# Varying an antibody Fv against a Streptomyces anti-sigma factor antagonist

The target is an anti-sigma factor antagonist from Streptomyces: MHPEFHIRHHDERDWTVIEIRGEVDVHTVPRIREDLGKKIQAGRHRLIVDLTDTTFMDSTGLGLLVSVHKRIRARAGALRLVIVNPDIRQIFTITSLDQIFPIYGSTQAALA

The starting binder is an antibody Fv: VH: QITLKESGPTLVKPTQTLTLTCTFSGFSHSSRQALDSWIRQPPGKALEWLASIFGEALKTYNPSLKSRLTVTKDTSKNQVVLTMTNMDPVDTATYYCARELPSGEMYWGQGTLVTVSS VL: DIQMTQSPSSLSTSVGDRVTITCRASQDINNRLAWYQQKPGKAPKLLIYDASNLQSGVASRFSGSGSGTDFTFTISSLQPEDVATYFCQQYNSVPFTFGQGTKLEIK

Residues are numbered sequentially along each chain. Binder residues are marked heavy or light, and all others are the target's.

The site combines helical residues (Ser59, Leu62, Gln90, Ile91, Thr93, Ile94, Thr95, Leu97, Gln99) with loop residues (Phe56, Met57, Asp58, Ser96). Initially, the heavy chain covers the hydrophobic patch around Leu62, Ile91 and Ile94, while the light chain reaches Asp98 and Gln99. All structures and outcomes here are computed predictions, not laboratory measurements.

## 1. Light Y91D

Our calculations indicate that light Y91D, in CDR-L3, disfavors complex formation. The tyrosine only grazes Ser96 and Gln99, yet the aspartate variant cannot be placed reliably. Such sparse contacts do not explain the loss. The start remains the running best.

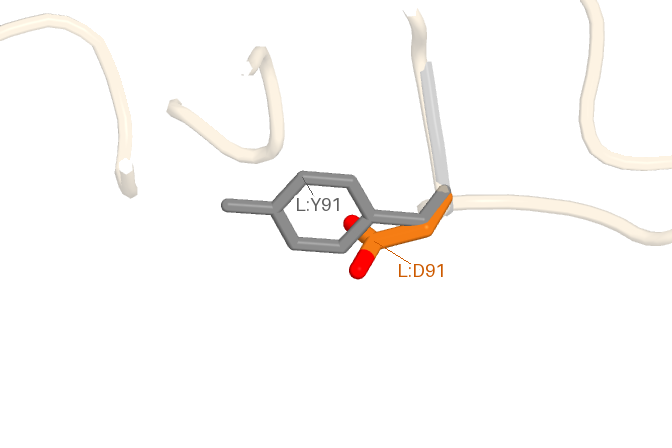
Light Y91D is overlaid on the earlier pose, with the old side chain gray and the new orange; target residues, blue elsewhere, are too distant to draw. Each close-up shows one of several predicted models, with close polar atoms joined by dashes; a bond that most other predictions lack is treated as absent in the text.

## 2. Heavy F54V

Heavy F54V, in CDR-H2, is predicted to make the binder less sticky and is dropped. The phenylalanine lies against Asp58, Ser59, Leu62, Ile91, Ile94 and Thr95, whereas valine yields no dependable binding geometry. It is probably too short to cover this patch.

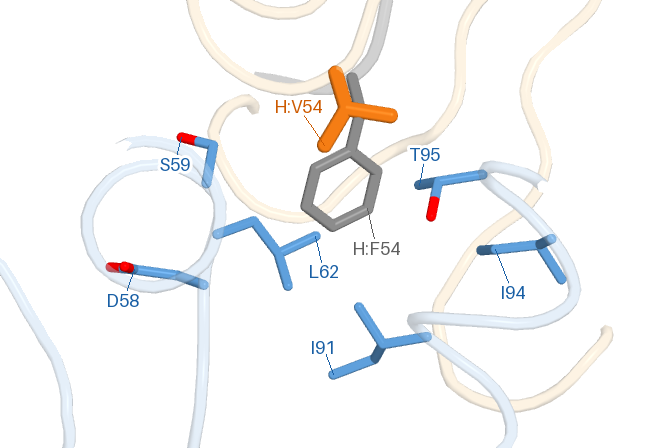
Heavy F54V is overlaid on the earlier pose beside Ser59, Leu62, Ile91 and Ile94.

## 3. Heavy F54W

In the heavy F54W variant, modelled binding is weaker than in the running best, so phenylalanine stays. The larger ring also leaves the docking uncertain, suggesting that the patch selects for shape as well as hydrophobicity.

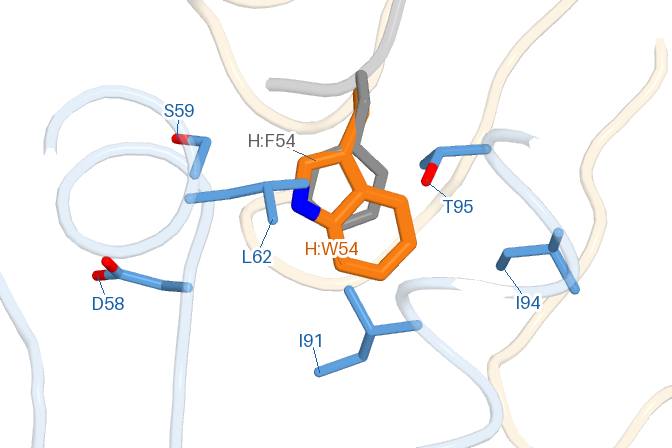
Heavy F54W appears with Ser59, Leu62, Ile91 and Ile94.

## 4. Light F96R

With light F96R, in CDR-L3, the binder is predicted to bind more tightly. Phenylalanine merely brushes Ser96, but arginine hydrogen-bonds to the backbone of Ile94. A long donor side chain plausibly satisfies a carbonyl that the ring cannot. This candidate becomes the running best.

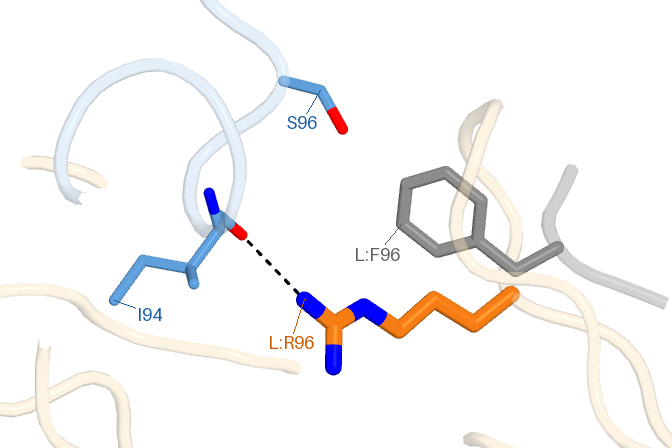
Light F96R is shown beside Ile94 and Ser96.

## 5. Heavy F54Y/light R32K

Under heavy F54Y/light R32K, interaction is expected to be disfavored, and neither edit is kept. Tyrosine preserves the ring's contacts except that with Asp58. In CDR-L1, light Arg32 rests against Thr93 and forms a salt bridge with Asp98, while lysine only skims Thr93. The added hydroxyl, the lost bridge or both could be responsible.

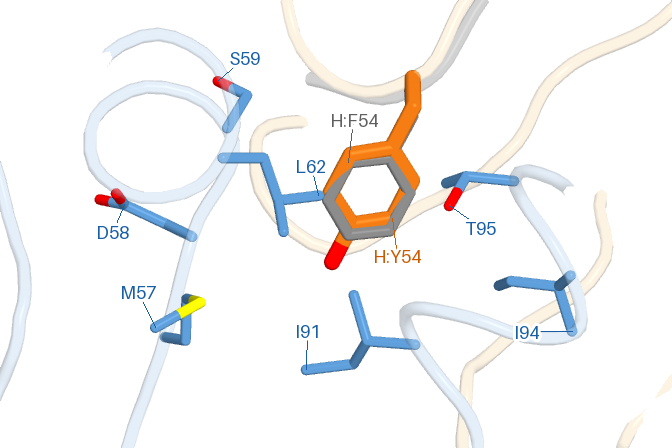
Heavy F54Y appears with Asp58, Ser59, Leu62, Ile91 and Ile94.

## 6. Light R32D

Calculations indicate that light R32D strongly disfavors complex formation, so arginine stays. No reliable complex emerges. Aspartate puts a short, negative side chain where arginine pairs with Asp98, so charge repulsion is a reasonable inference.

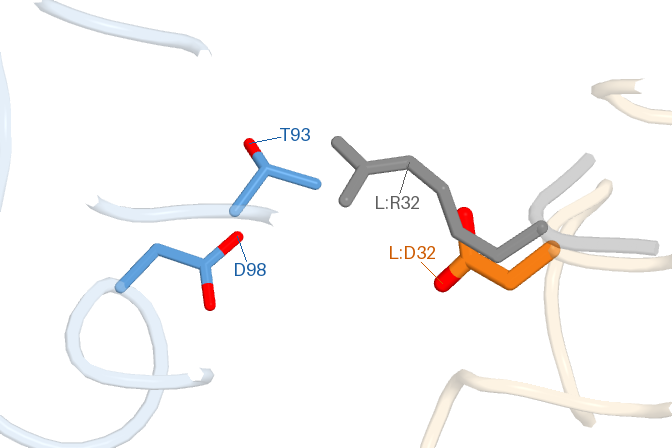
Light R32D is overlaid on the earlier pose near Thr93 and Asp98.

## 7. Heavy G55L

Heavy G55L, in CDR-H2, renders the modelled binder far less sticky and is set aside. Glycine sits just within reach of Ser59, and leucine leaves the binder's placement unresolved. The loop may need glycine's small size or backbone freedom.

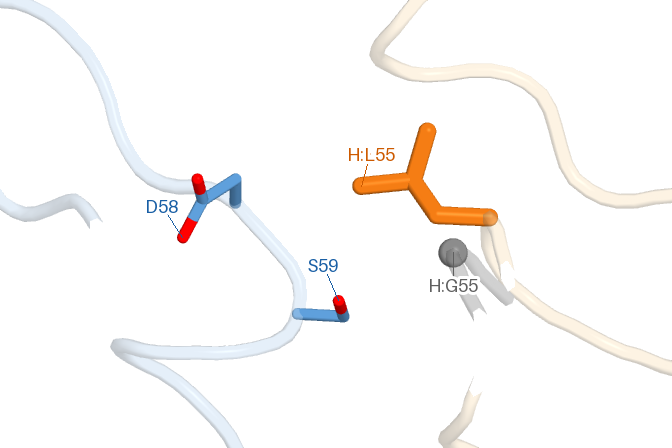
Heavy G55L is shown beside Asp58 and Ser59.

## 8. Light N92L

In the light N92L variant, predicted binding is stronger than in the running best. This CDR-L3 asparagine has only marginal contact with Ser96 and Gln99, whereas leucine settles against Gln99, perhaps using the nonpolar stem of that side chain. The edit is carried forward.

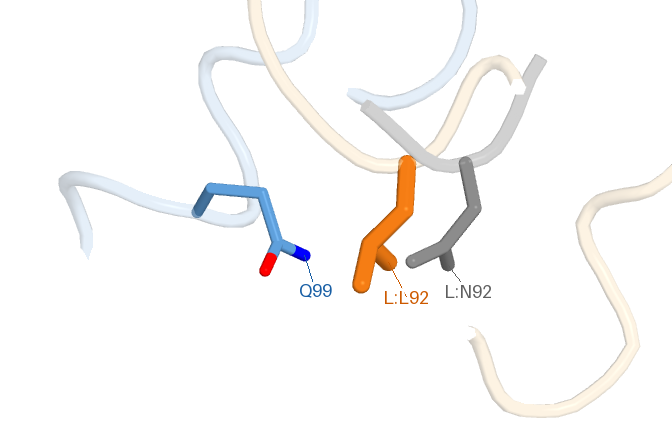
Light N92L appears next to Gln99.

## 9. Heavy E56V

With heavy E56V, in CDR-H2, the binder is computed to bind about as tightly as the running best. A glancing contact with Ser59 becomes a hydrogen bond from the valine's backbone, and heavy Arg32 gains contact with Phe56 and a salt bridge to Asp58. Why these gains bring no clear benefit is unexplained. Glutamate is retained.

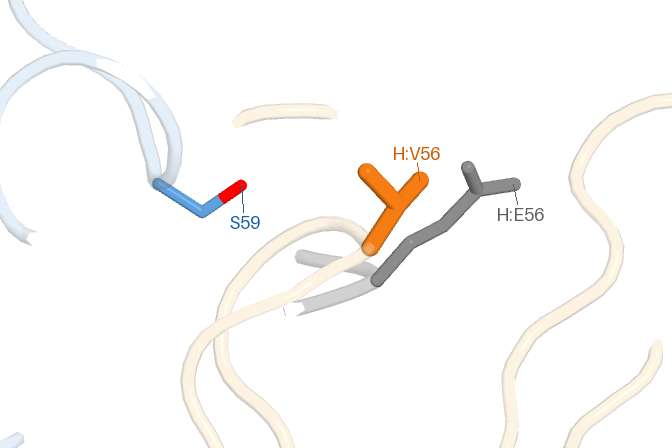
Heavy E56V is shown with Ser59.

## 10. Heavy F54H/P102Q

Under heavy F54H/P102Q, interaction is predicted to be strongly disfavored, and the pair is discarded. In the running best, heavy Phe54 covers the hydrophobic patch and heavy Pro102, in CDR-H3, meets Gln90, Ile91 and Ile94. The candidate has no trustworthy bound arrangement. Polar replacements probably suit these isoleucines poorly, though the two edits cannot be judged separately.

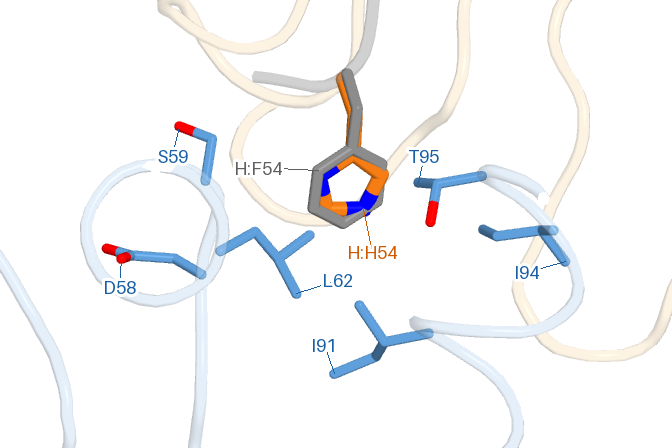
Heavy F54H appears with Ser59, Leu62, Ile91 and Ile94.

## 11. Light V94L

Our calculations indicate that light V94L, in CDR-L3, favors complex formation. Valine makes no consistent target contact, while the longer leucine just reaches Thr95 and Ser96. Heavy Ala57 now nestles against Ser59 and hydrogen-bonds to it through its own backbone, and light Arg96 adds a hydrogen bond to Ser96.

Meanwhile, heavy Pro102 loses Ile91, and light Arg32 loses both Thr93 and its bridge to Asp98. The benefit may therefore come from a resettling of the whole interface. This candidate becomes the running best.

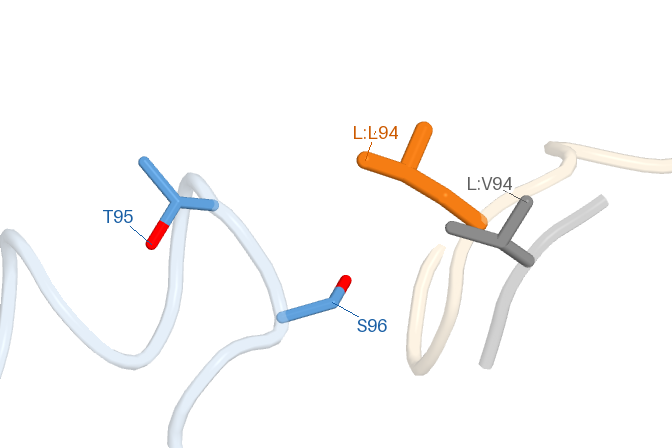
Light V94L is shown beside Thr95 and Ser96.

## 12. Heavy G55K

Heavy G55K is predicted to render the binder much less sticky, so glycine stays. Lysine skims Phe56, Met57, Asp58 and Ser59. Although heavy Pro102 gains contact with Gln90, Ser59 loses its packing with heavy Phe54 and its hydrogen bond with heavy Ala57. A side chain here seems to dislodge CDR-H2.

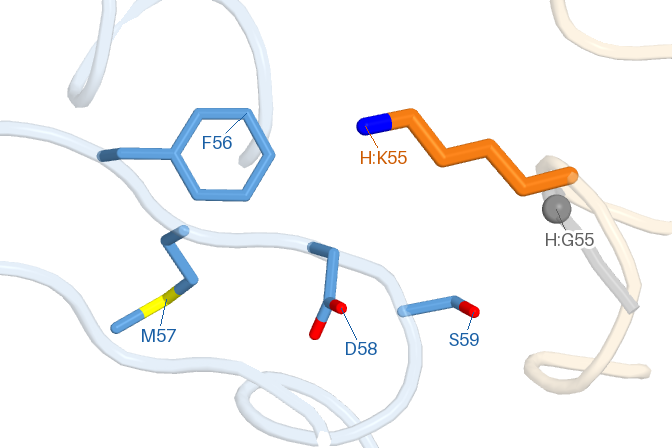
Heavy G55K appears with Phe56, Met57, Asp58 and Ser59.

## 13. Heavy P102I/light L94F

In the heavy P102I/light L94F variant, computed binding is stronger than in the running best, and both edits are kept. The proline by now only grazes Gln90 and Ile94, whereas isoleucine presses against Gln90 and hydrogen-bonds to it through its own backbone, possibly using the amide hydrogen that proline lacks. On the light chain, phenylalanine lies against Ser96, which leucine only brushes. Either edit, or both, may supply the gain.

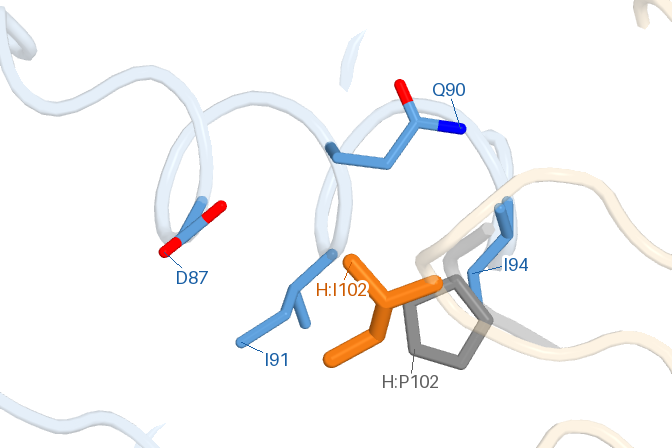
Heavy P102I is shown with Asp87, Gln90, Ile91 and Ile94.

## 14. Light F94W

With light F94W, the binder is expected to bind about as tightly as the running best. Tryptophan keeps the Ser96 contact, leans on Thr95 and hydrogen-bonds to that residue's backbone. Heavy Arg32 also gains Phe56, and heavy Phe54 gains Asp58. The extra contacts bring no evident advantage, suggesting that the smaller ring suffices. Phenylalanine stays.

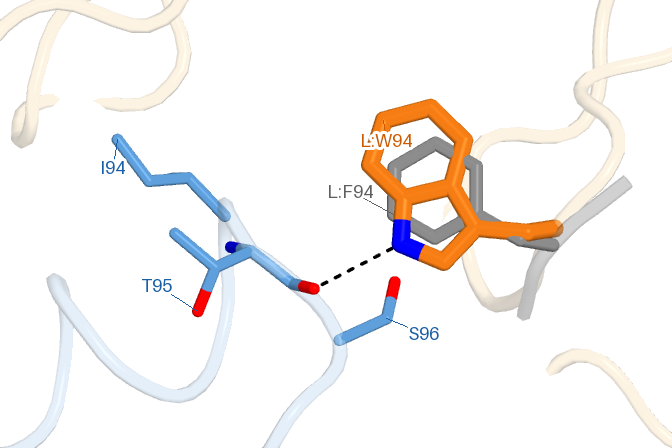
Light F94W appears beside Ile94, Thr95 and Ser96.

## 15. Heavy G55L

Under heavy G55L, now applied to the updated running best, interaction is predicted to be disfavored. Unlike glycine, leucine fits closely against Asp58 and Ser59. However, Ser59 loses its contact with heavy Phe54 and its hydrogen bonds to the backbones of heavy Glu56 and heavy Ala57. As with lysine, added bulk apparently displaces the neighbors. The edit is dropped.

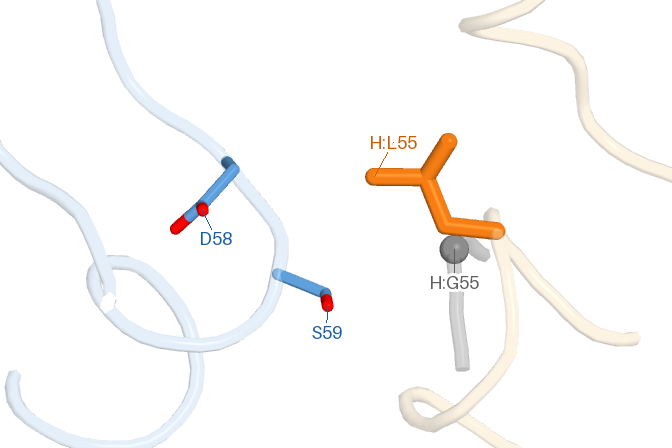
Heavy G55L is shown with Asp58 and Ser59.

## The resulting design

Candidate 13 is the overall best, with predicted binding far better than the start's. It carries heavy P102I and light N92L/V94F/F96R: VH: QITLKESGPTLVKPTQTLTLTCTFSGFSHSSRQALDSWIRQPPGKALEWLASIFGEALKTYNPSLKSRLTVTKDTSKNQVVLTMTNMDPVDTATYYCARELISGEMYWGQGTLVTVSS VL: DIQMTQSPSSLSTSVGDRVTITCRASQDINNRLAWYQQKPGKAPKLLIYDASNLQSGVASRFSGSGSGTDFTFTISSLQPEDVATYFCQQYLSFPRTFGQGTKLEIK

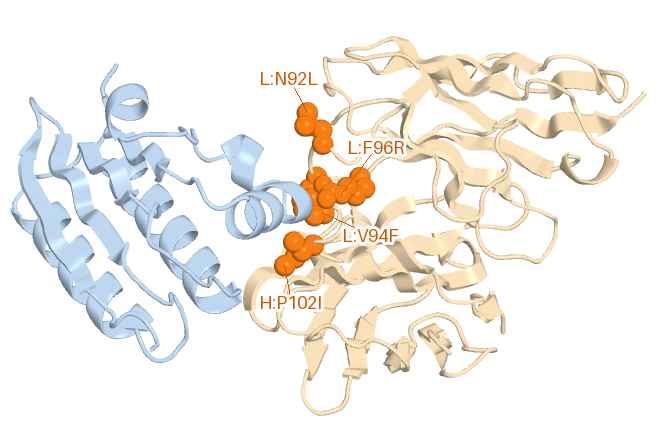
The whole complex shows the target in pale blue and the binder in pale orange, with side chains that differ from the start as orange spheres.

## What this target wants

On the heavy chain, the predictions favor phenylalanine at 54 against Leu62, Ile91, Ile94 and Thr95, with heavy Leu35, heavy Leu58 and heavy Glu100 sharing that surface. They favor glycine at heavy 55, apparently so that the adjoining backbone can hydrogen-bond to Ser59. Heavy Arg32 and heavy Gln33 engage the loop from Phe56 to Asp58.

On the light chain, they favor arginine at 96 to hydrogen-bond with Ser96 and the Ile94 backbone, and leucine at 92 against Gln99. An aromatic ring at light 94, against Ser96, is favored in combination with isoleucine at heavy 102, against Gln90.

The predictions argue against bulk at heavy 55, valine or tryptophan at heavy 54, and aspartate at light 32 or 91. More polar residues at heavy 54 and 102 also fare poorly, though they are tested only in paired edits. Extra contacts alone do not ensure tighter predicted binding, especially when they cost CDR-H2 its hold on Ser59.